Designing a minibinder for a nitrite reductase subunit

The target is the nitrite reductase (NADH) small subunit from Actinomycetes.

Target sequence: MKITPGEGAVDWIRVCALDAVPRDGAVAVLVGDAQVTVVRLADDTLYAVSHRDPVSGANVMARGIVGSATVDGVEVPTITSPMFKQVYDLRDGRCLTDRGAVLATWEVRLHGGDVEIGPTRVGAGSATAADGPTDTEVATTS

Starting binder: GVEYLAIEKLSDDIYRLKAKIDGTYASGTVEPVSDNNLYLIRQESDFSTEILKEFREMIKKARQ

The two are predicted to dock like this:
């Protein structure tokens, strides 16, 4: 199935210029009604996750350490909370160090030099859970 | 509750956020980067989203 821009009804929200996000780093942006952390890997891959650390309750994720972890033989990109060493998989927000915690994520794209995010969290339990058993489902899938 | 919220313009695009909430001082530094988005450059304090939205409105009015 092709992804058709403008169809499938995502109201992309401009967040910041790509150049505003340091490589292997993150920034926080108040976007609409959410505090969002935008992460940029060394190869310019982008992720958008909640700025609120669900374990500590603090809005701190942009100050976290961007890195990677090996999970079941696969290297995955991560961000580590500055509060309590919780390590989150940037792809789907699952916490690798506390299986009950999930960091919300947004779709993100680069459009005309700008980072844009989708309006809605992605990945957590809402994605027609039937196929989520690979590595996108963490704690509460139903 | 909120005792006060104040903003201070540091430059054309950078604002200092100052607040006293439940007797505690809070602060941060932001940059408006589009219509309704604030770049949270430095956060000495953990502002709730509701409080940041108030600051966003204050900055919008100051820039009119």
């Amino acid at each position: 199935m092709k992804i058709t821009p403008g169809e499938g009804a995502v109201d992309w929200i401009r967040v910041c210029a790509l150049d505003a996000v340091p490589r292997d780093g993150a920034v926080a942006v108040l976007v609409g009604d959410a505090q969002v952390t935008v992460v940029r890997l060394a190869d310019d891959t982008l992720y958008a996750v909640s700025h609120r650390d669900p374990v500590s309750g603090a809005n701190v994720m942009a100050r976290g350490i961007v890195g990677s972890a090996t999970v079941d033989g696969v290297e995955v990109p991560t961000i580590t909370s500055p509060m309590f060493k919780q390590v989150y998989d940037l792809r789907d927000g699952r916490c690798l160090t506390d299986r009950g915690a999930v960091l919300a994520t947004w779709e993100v794209r680069l459009h005309g030099g700008d980072v844009e995010i989708g309006p809605t969290r992605v990945g957590a339990g809402s994605a027609t859970a039937a196929d989520g058993p690979t590595d996108t489902e963490v704690a509460t899938t139903s | 509750g909120v005792e006060y919220l104040a903003i201070e313009k540091l430059s054309d695009d950078i604002y200092r956020l100052k607040a006293k909430i439940d007797g505690t001082y809070a602060s941060g530094t932001v940059e408006p980067v589009s219509d309704n988005n604030l770049y949270l450059i430095r956060q000495e304090s953990d502002f709730s989203t509701e409080i940041l939205k108030e600051f966003r409105e204050m900055i919008k009015k100051a820039r009119q």

Every structure and outcome here reflects how a prediction model sees the interface, and none comes from a lab measurement.

Problem: What do S34P, L38H, F47L and K53F do to the starting binder?

Solution: Predicted affinity falls sharply, so the starting design remains the current lead. In it, Leu38 pairs its strand backbone with target Leu30, the loop backbone at Phe47 hydrogen-bonds to target Gln35 and Asn59, and helix residue Lys53 forms a salt bridge with target Asp33. Ser34 makes no steady contact. The variant cannot be placed reliably, and no single replacement can be blamed.

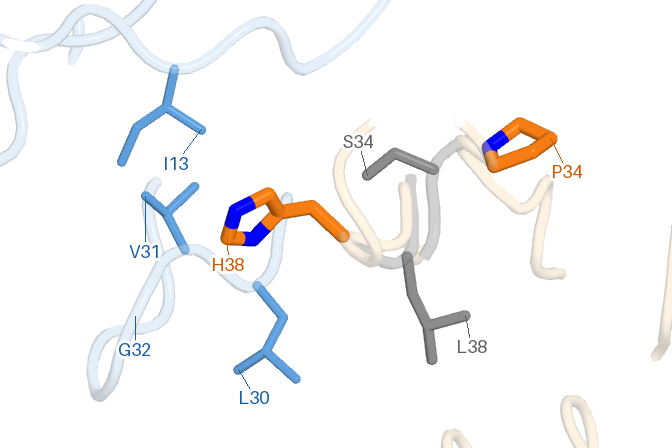
L38H and S34P near target Ile13, Leu30, Val31 and Gly32, with the old binder overlaid on the new pose, old side chains gray, new ones orange and target residues blue. The close-ups each come from a single predicted structure, whose polar contacts are dashed; some don't hold up in repeat predictions, and the text doesn't count them.

Problem: How does the binder fare with N37P and Q43E?

Solution: It is a poorer predicted binder and is dropped. On the binder's contact strand, Asn37 hydrogen-bonds to the backbone of target Arg14, and Gln43 to target His51. Pro37 and Glu43 only graze the target, so losing those bonds may contribute.

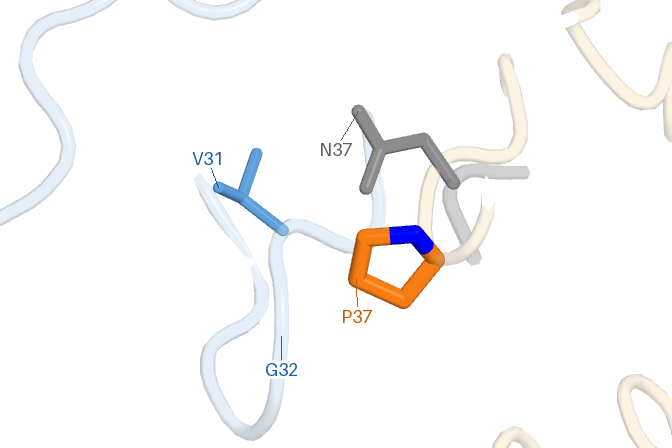
N37P beside target Val31 and Gly32, with the old binder overlaid on the new pose.

Problem: What about N37F, Y39F, L40W and T49H?

Solution: The modelled interaction gets much weaker, with no dependable pose, and the current lead stays. Its Tyr39 lies against target Ala20 and Val27, Leu40 pairs backbones with target Ala28, and Thr49 hydrogen-bonds to target Gln35. Larger rings may crowd this region, though their effects cannot be separated.

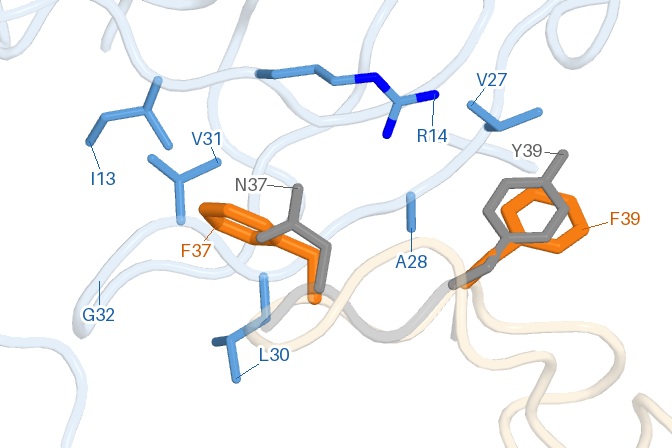
N37F and Y39F near target Arg14, Val27, Ala28 and Val31, with the old binder overlaid on the new pose.

Problem: How do the aromatic replacements N37Y and L52F work out?

Solution: The variant is predicted to bind far worse and is set aside. Tyr37 touches target Ile13 and Val31 but loses the hydrogen bond to target Arg14. In the helix, Phe52 meets target Leu30 and Gln35 just as leucine does. These contacts do little to explain so large a drop.

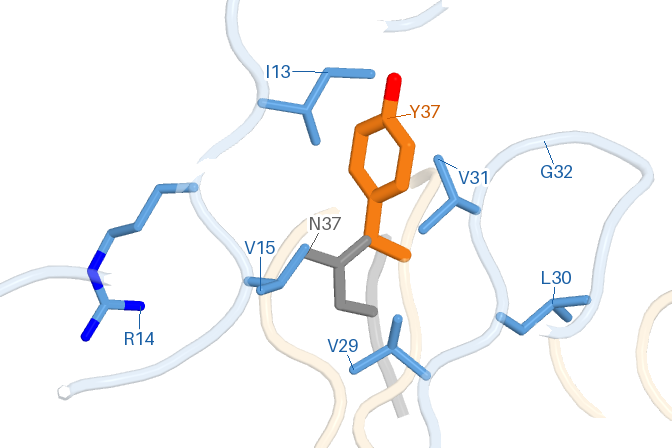
N37Y among target Ile13, Arg14, Val15 and Val31.

Problem: What follows from L38I, L40N, F47S and K53F?

Solution: The predicted effect is strongly negative, no convincing pose emerges, and nothing is kept. Asn40 puts a polar group where leucine rests on target Ala28 and Val29, while Phe53 cannot form a salt bridge with target Asp33. Which change matters most is unclear.

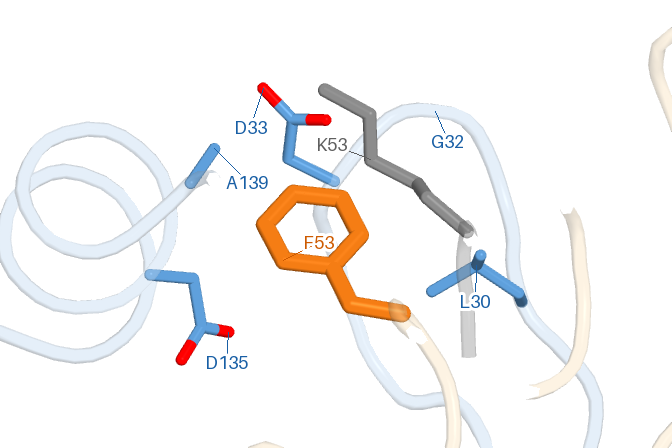
K53F near target Leu30, Gly32 and Asp33, with the old binder overlaid on the new pose.

Problem: Where do V33A, D46L, L52E and K53R take the design?

Solution: It becomes a much poorer predicted binder with an uncertain pose, and is discarded. The loop's Asp46 hydrogen-bonds to target Asn59, which a leucine side chain cannot do, and Glu52 brings charge to a position that touches target Leu30. Either could plausibly hurt.

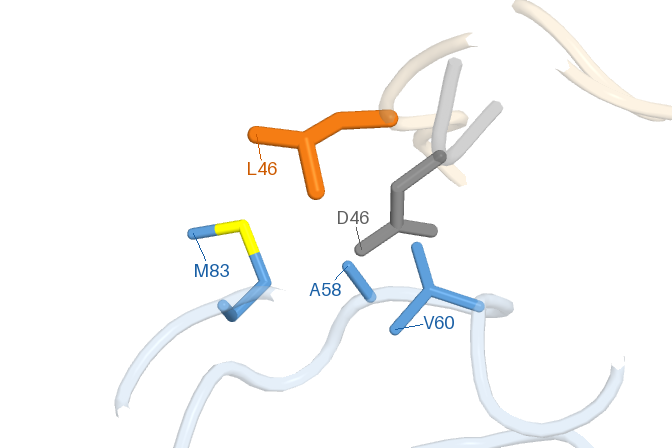
D46L near target Ala58, Val60 and Met83, with the old binder overlaid on the new pose.

Problem: What is the effect of L38I, Y39E, L40Y and D46S?

Solution: Predicted affinity falls steeply, leaving the current lead in place. Backbone pairing with target Leu30 and Ala28 survives, but Glu39 loses tyrosine's contacts with target Ala20 and Val27, and Ser46 no longer hydrogen-bonds to target Asn59. Strand pairing alone appears insufficient.

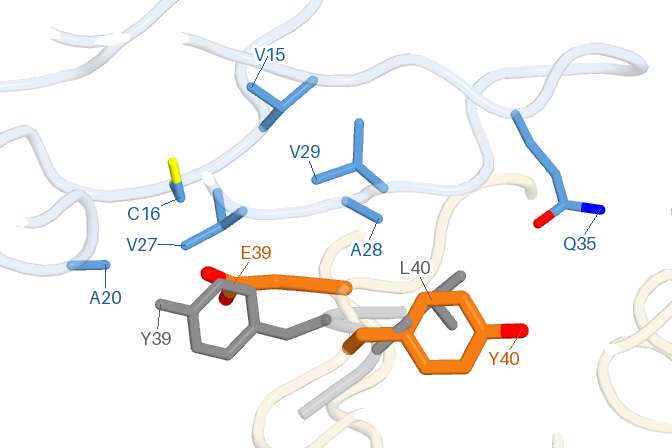
L40Y and Y39E beside target Ala20, Val27, Ala28 and Val29.

Problem: How does L38W fare alongside T49I?

Solution: The modelled interaction gets weaker, and neither is adopted. Trp38 preserves leucine's contacts with target Leu30. Ile49 touches target Asp33 but, lacking threonine's hydroxyl, gives up the hydrogen bond to target Gln35, a possible source of the loss.

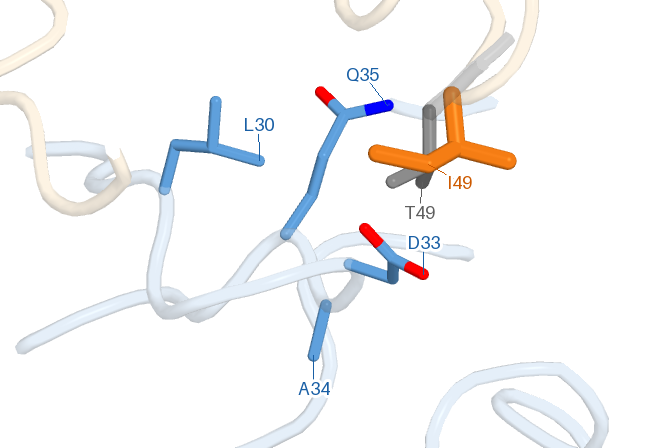
T49I near target Leu30, Asp33, Ala34 and Gln35.

Problem: And L38W alongside N37A?

Solution: Predicted affinity rises, making this the current lead. Trp38 again holds target Leu30, while the small Ala37 only brushes the surface. Elsewhere, binder Val33 meets target Arg14, Tyr39 reaches target Cys16, and Asp46 gains a salt bridge with target Arg63, although some hydrogen bonds disappear. Alanine may let the strand settle differently, but it is not tested alone.

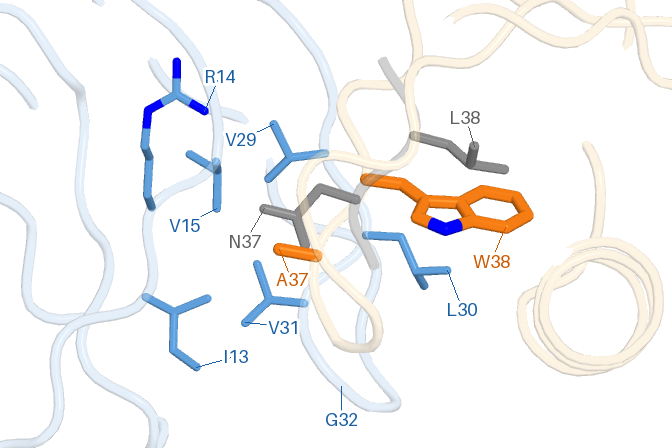
N37A and L38W among target Ile13, Arg14, Val15, Leu30 and Val31.

Problem: What happens with Y39G and F47V?

Solution: This variant is predicted to bind much worse, has no reliable pose and is dropped. Glycine removes the side chain covering target Cys16, Ala20 and Val27, and may loosen the strand. Val47 could also reshape the loop that meets target Gln35 and Asn59.

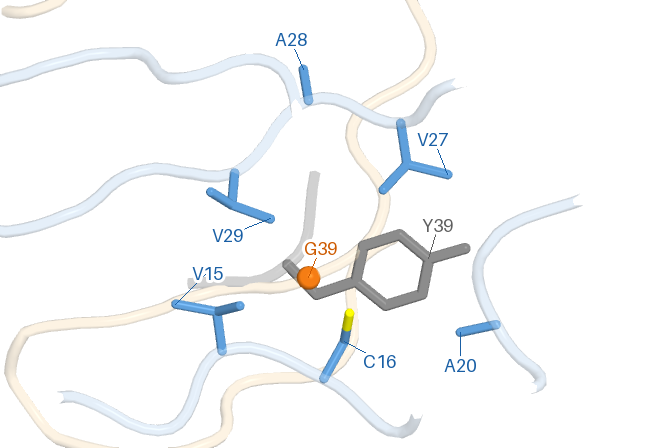
Y39G beside target Cys16, Ala20 and Val27.

Problem: What comes of Q43E with I51V?

Solution: The predicted effect is negative, so the current lead stands. Where Gln43 hardly reaches the target, Glu43 hydrogen-bonds to target His51 and forms a salt bridge with target Arg63. Those gains do not explain the result. Position 51 makes no steady target contact, but trimming it might disturb the binder's own helix packing.

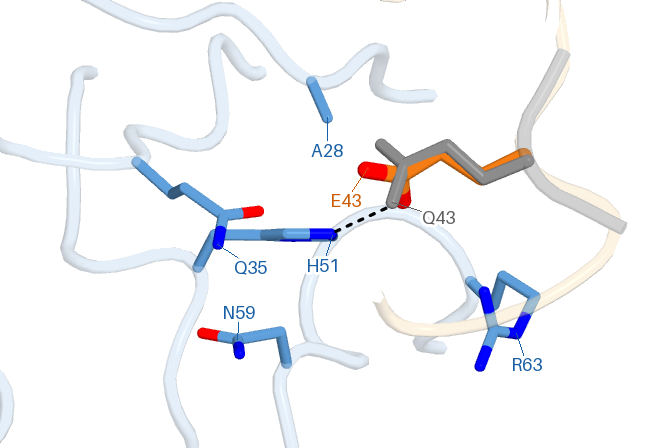
Q43E near target Gln35, His51 and Arg63.

Problem: Do V2I and F55I make a difference?

Solution: Predicted affinity falls, and both are discarded. Neither position steadily touches the target before or after, yet binder Asp46 loses its bridge to target Arg63 and Leu52 leaves target Leu30. An indirect effect through the binder's fold is possible.

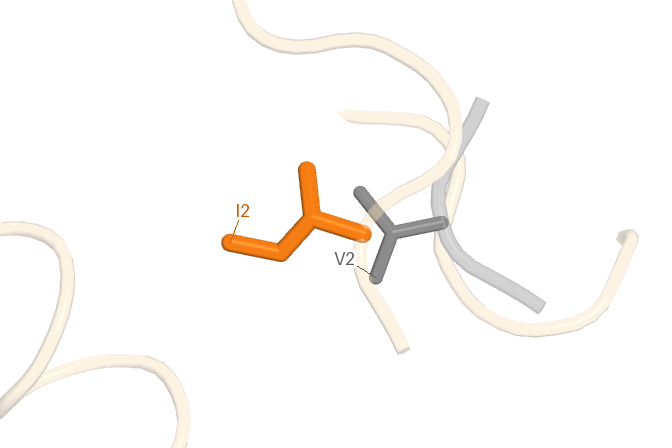
V2I, with no target residue close enough to be drawn.

Problem: What if Q43E is paired with W38L?

Solution: The result is a better predicted binder and becomes the current lead. Leu38 keeps tryptophan's contacts with target Leu30, and the acidic Glu43 again engages target His51 and Arg63. Binder Asn36 and Asp46 gain hydrogen bonds to the backbones of target Gly32 and Asn59, respectively. Since Q43E also appears in poorer variants, its companions seem to matter.

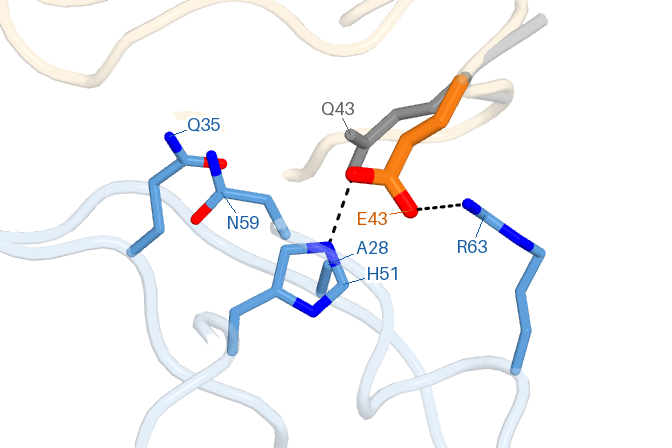
Q43E among target Ala28, Gln35, His51, Asn59 and Arg63.

Problem: How does the design respond to A6G and Y39L?

Solution: Predicted affinity is about the same, and the current lead is retained. Leu39 gives up target Ala20 but still covers target Cys16 and Val27, suggesting that a nonpolar side chain can serve here without a ring. Position 6 has no steady target contact.

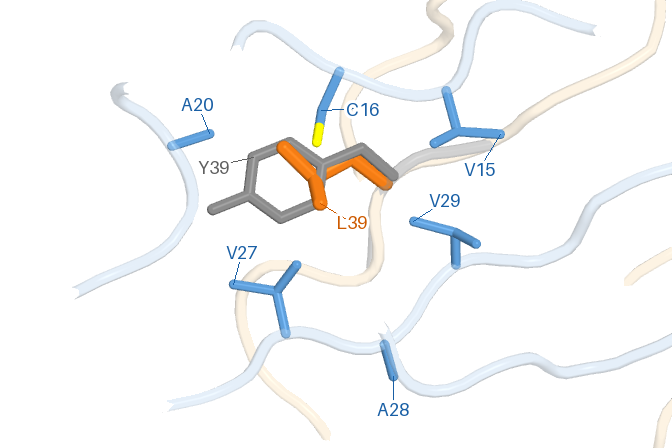
Y39L beside target Cys16, Ala20 and Val27.

Problem: What do A26L, P32F, S45G and K53I do together?

Solution: The modelled interaction gets stronger, and all four carry forward. Only position 53 steadily touches the target, where isoleucine stays against target Leu30 and Asp33 without lysine's salt bridge. That bridge therefore looks dispensable. Binder Asn36 also gains contact with target Ile13, but the credit cannot be assigned to any one replacement.

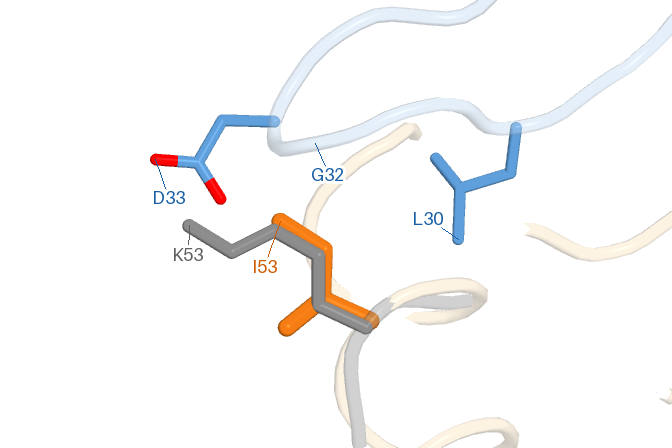
K53I next to target Leu30, Gly32 and Asp33.

Problem: How about L26K, Y39L, G45S and S48D?

Solution: The predicted effect is roughly neutral, so none is kept. Leu39 again covers target Cys16 and Val27. Positions 26 and 45 make no steady contact, and Asp48, like serine before it, only skims target Gln35.

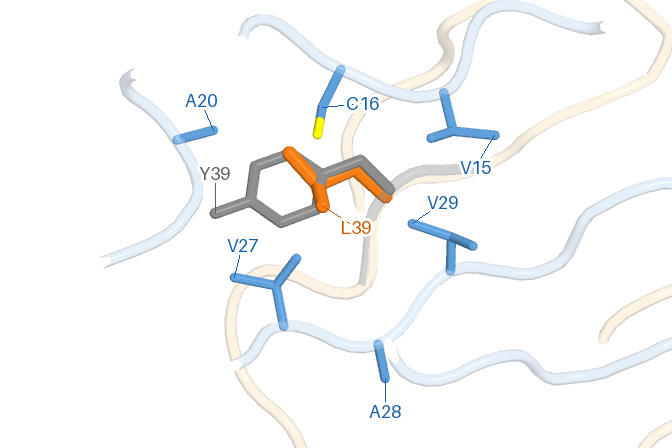
Y39L near target Val15, Cys16, Ala20 and Val27.

Problem: What results from L38M and F47H?

Solution: The variant is a far poorer predicted binder and is rejected. Met38 keeps the backbone bond to target Leu30 but no longer nestles against it. His47 loses the loop's backbone bonds to target Gln35 and Asn59, and neighboring Asp46 also loses hydrogen bonding to target Asn59. Both strand and loop appear to loosen.

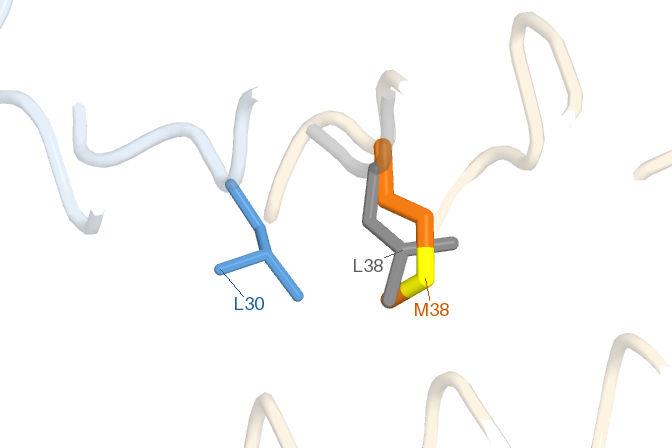
L38M beside target Leu30.

Problem: How do D46E and R56I compare with the current lead?

Solution: Predicted affinity falls a long way, with no trustworthy pose, and both are dropped. Glutamate keeps the charge of Asp46 but may be too long for its fit against target Ala58 and Asn59. Isoleucine cannot reproduce the hydrogen bond from helix residue Arg56 to the backbone of target Gly32.

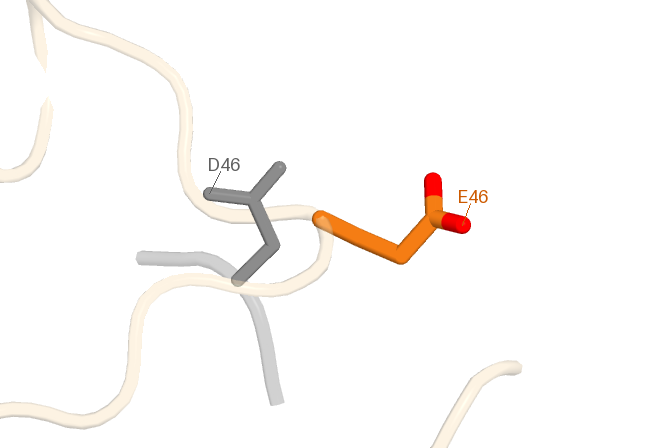
D46E, with the old binder overlaid on the new pose and no target residue close enough to be drawn.

Problem: What is the outcome of V33Q and L38K?

Solution: The modelled interaction gets much weaker, so the current lead holds. Gln33 touches target Cys16 instead of target Arg14 and Val15. Lys38 loses both backbone pairing and packing with target Leu30, suggesting that charge is poorly suited to this nonpolar spot.

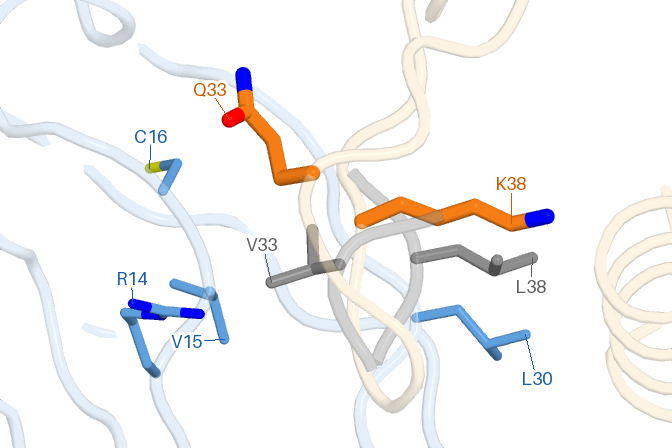
L38K and V33Q near target Arg14, Val15, Cys16 and Leu30.

The best design overall carries A26L, P32F, N37A, Q43E, S45G and K53I. It is predicted to bind far better than the start, with a confidently modelled interface.

Final binder: GVEYLAIEKLSDDIYRLKAKIDGTYLSGTVEFVSDNALYLIREEGDFSTEILIEFREMIKKARQ

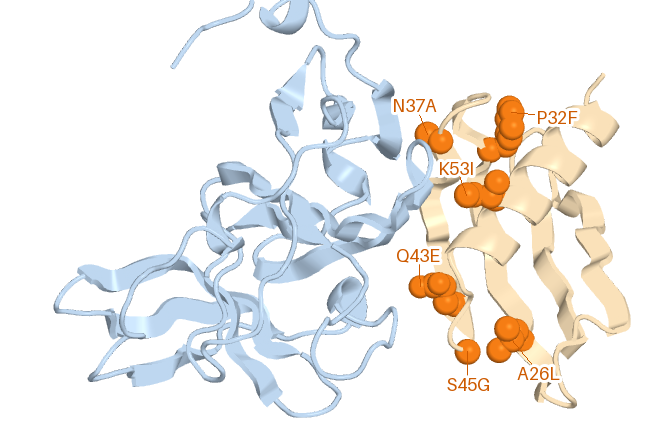
The final complex, with the target pale blue, the binder pale orange and side chains that differ from the start as orange spheres.

The predictions favor a binder strand whose positions 38 and 40 pair backbones with target Leu30 and Ala28. Leucine suits both, and tryptophan is tolerated at 38. Tyrosine or leucine at 39 covers target Cys16 and Val27, while Val33 and a small Ala37 sit against target Val15. Glutamate at 43 can engage target His51, though the outcome varies with the accompanying replacements.

Beyond the strand, the predictions favor keeping Asp46 and Phe47 for the loop's hydrogen bonds to target Asn59 and Gln35, with Thr49 also bonding to the latter. In the helix, nonpolar Leu52 and Ile53 gather around target Leu30, and Arg56 reaches the backbone of target Gly32.

The predictions disfavor variants with proline or aromatic rings at 37, lysine, histidine or methionine at 38, glycine or glutamate at 39, or replacements of Leu40, Asp46, Phe47, Thr49 or Leu52. All of these come bundled with other changes, so each is a reason for caution rather than a firm rule.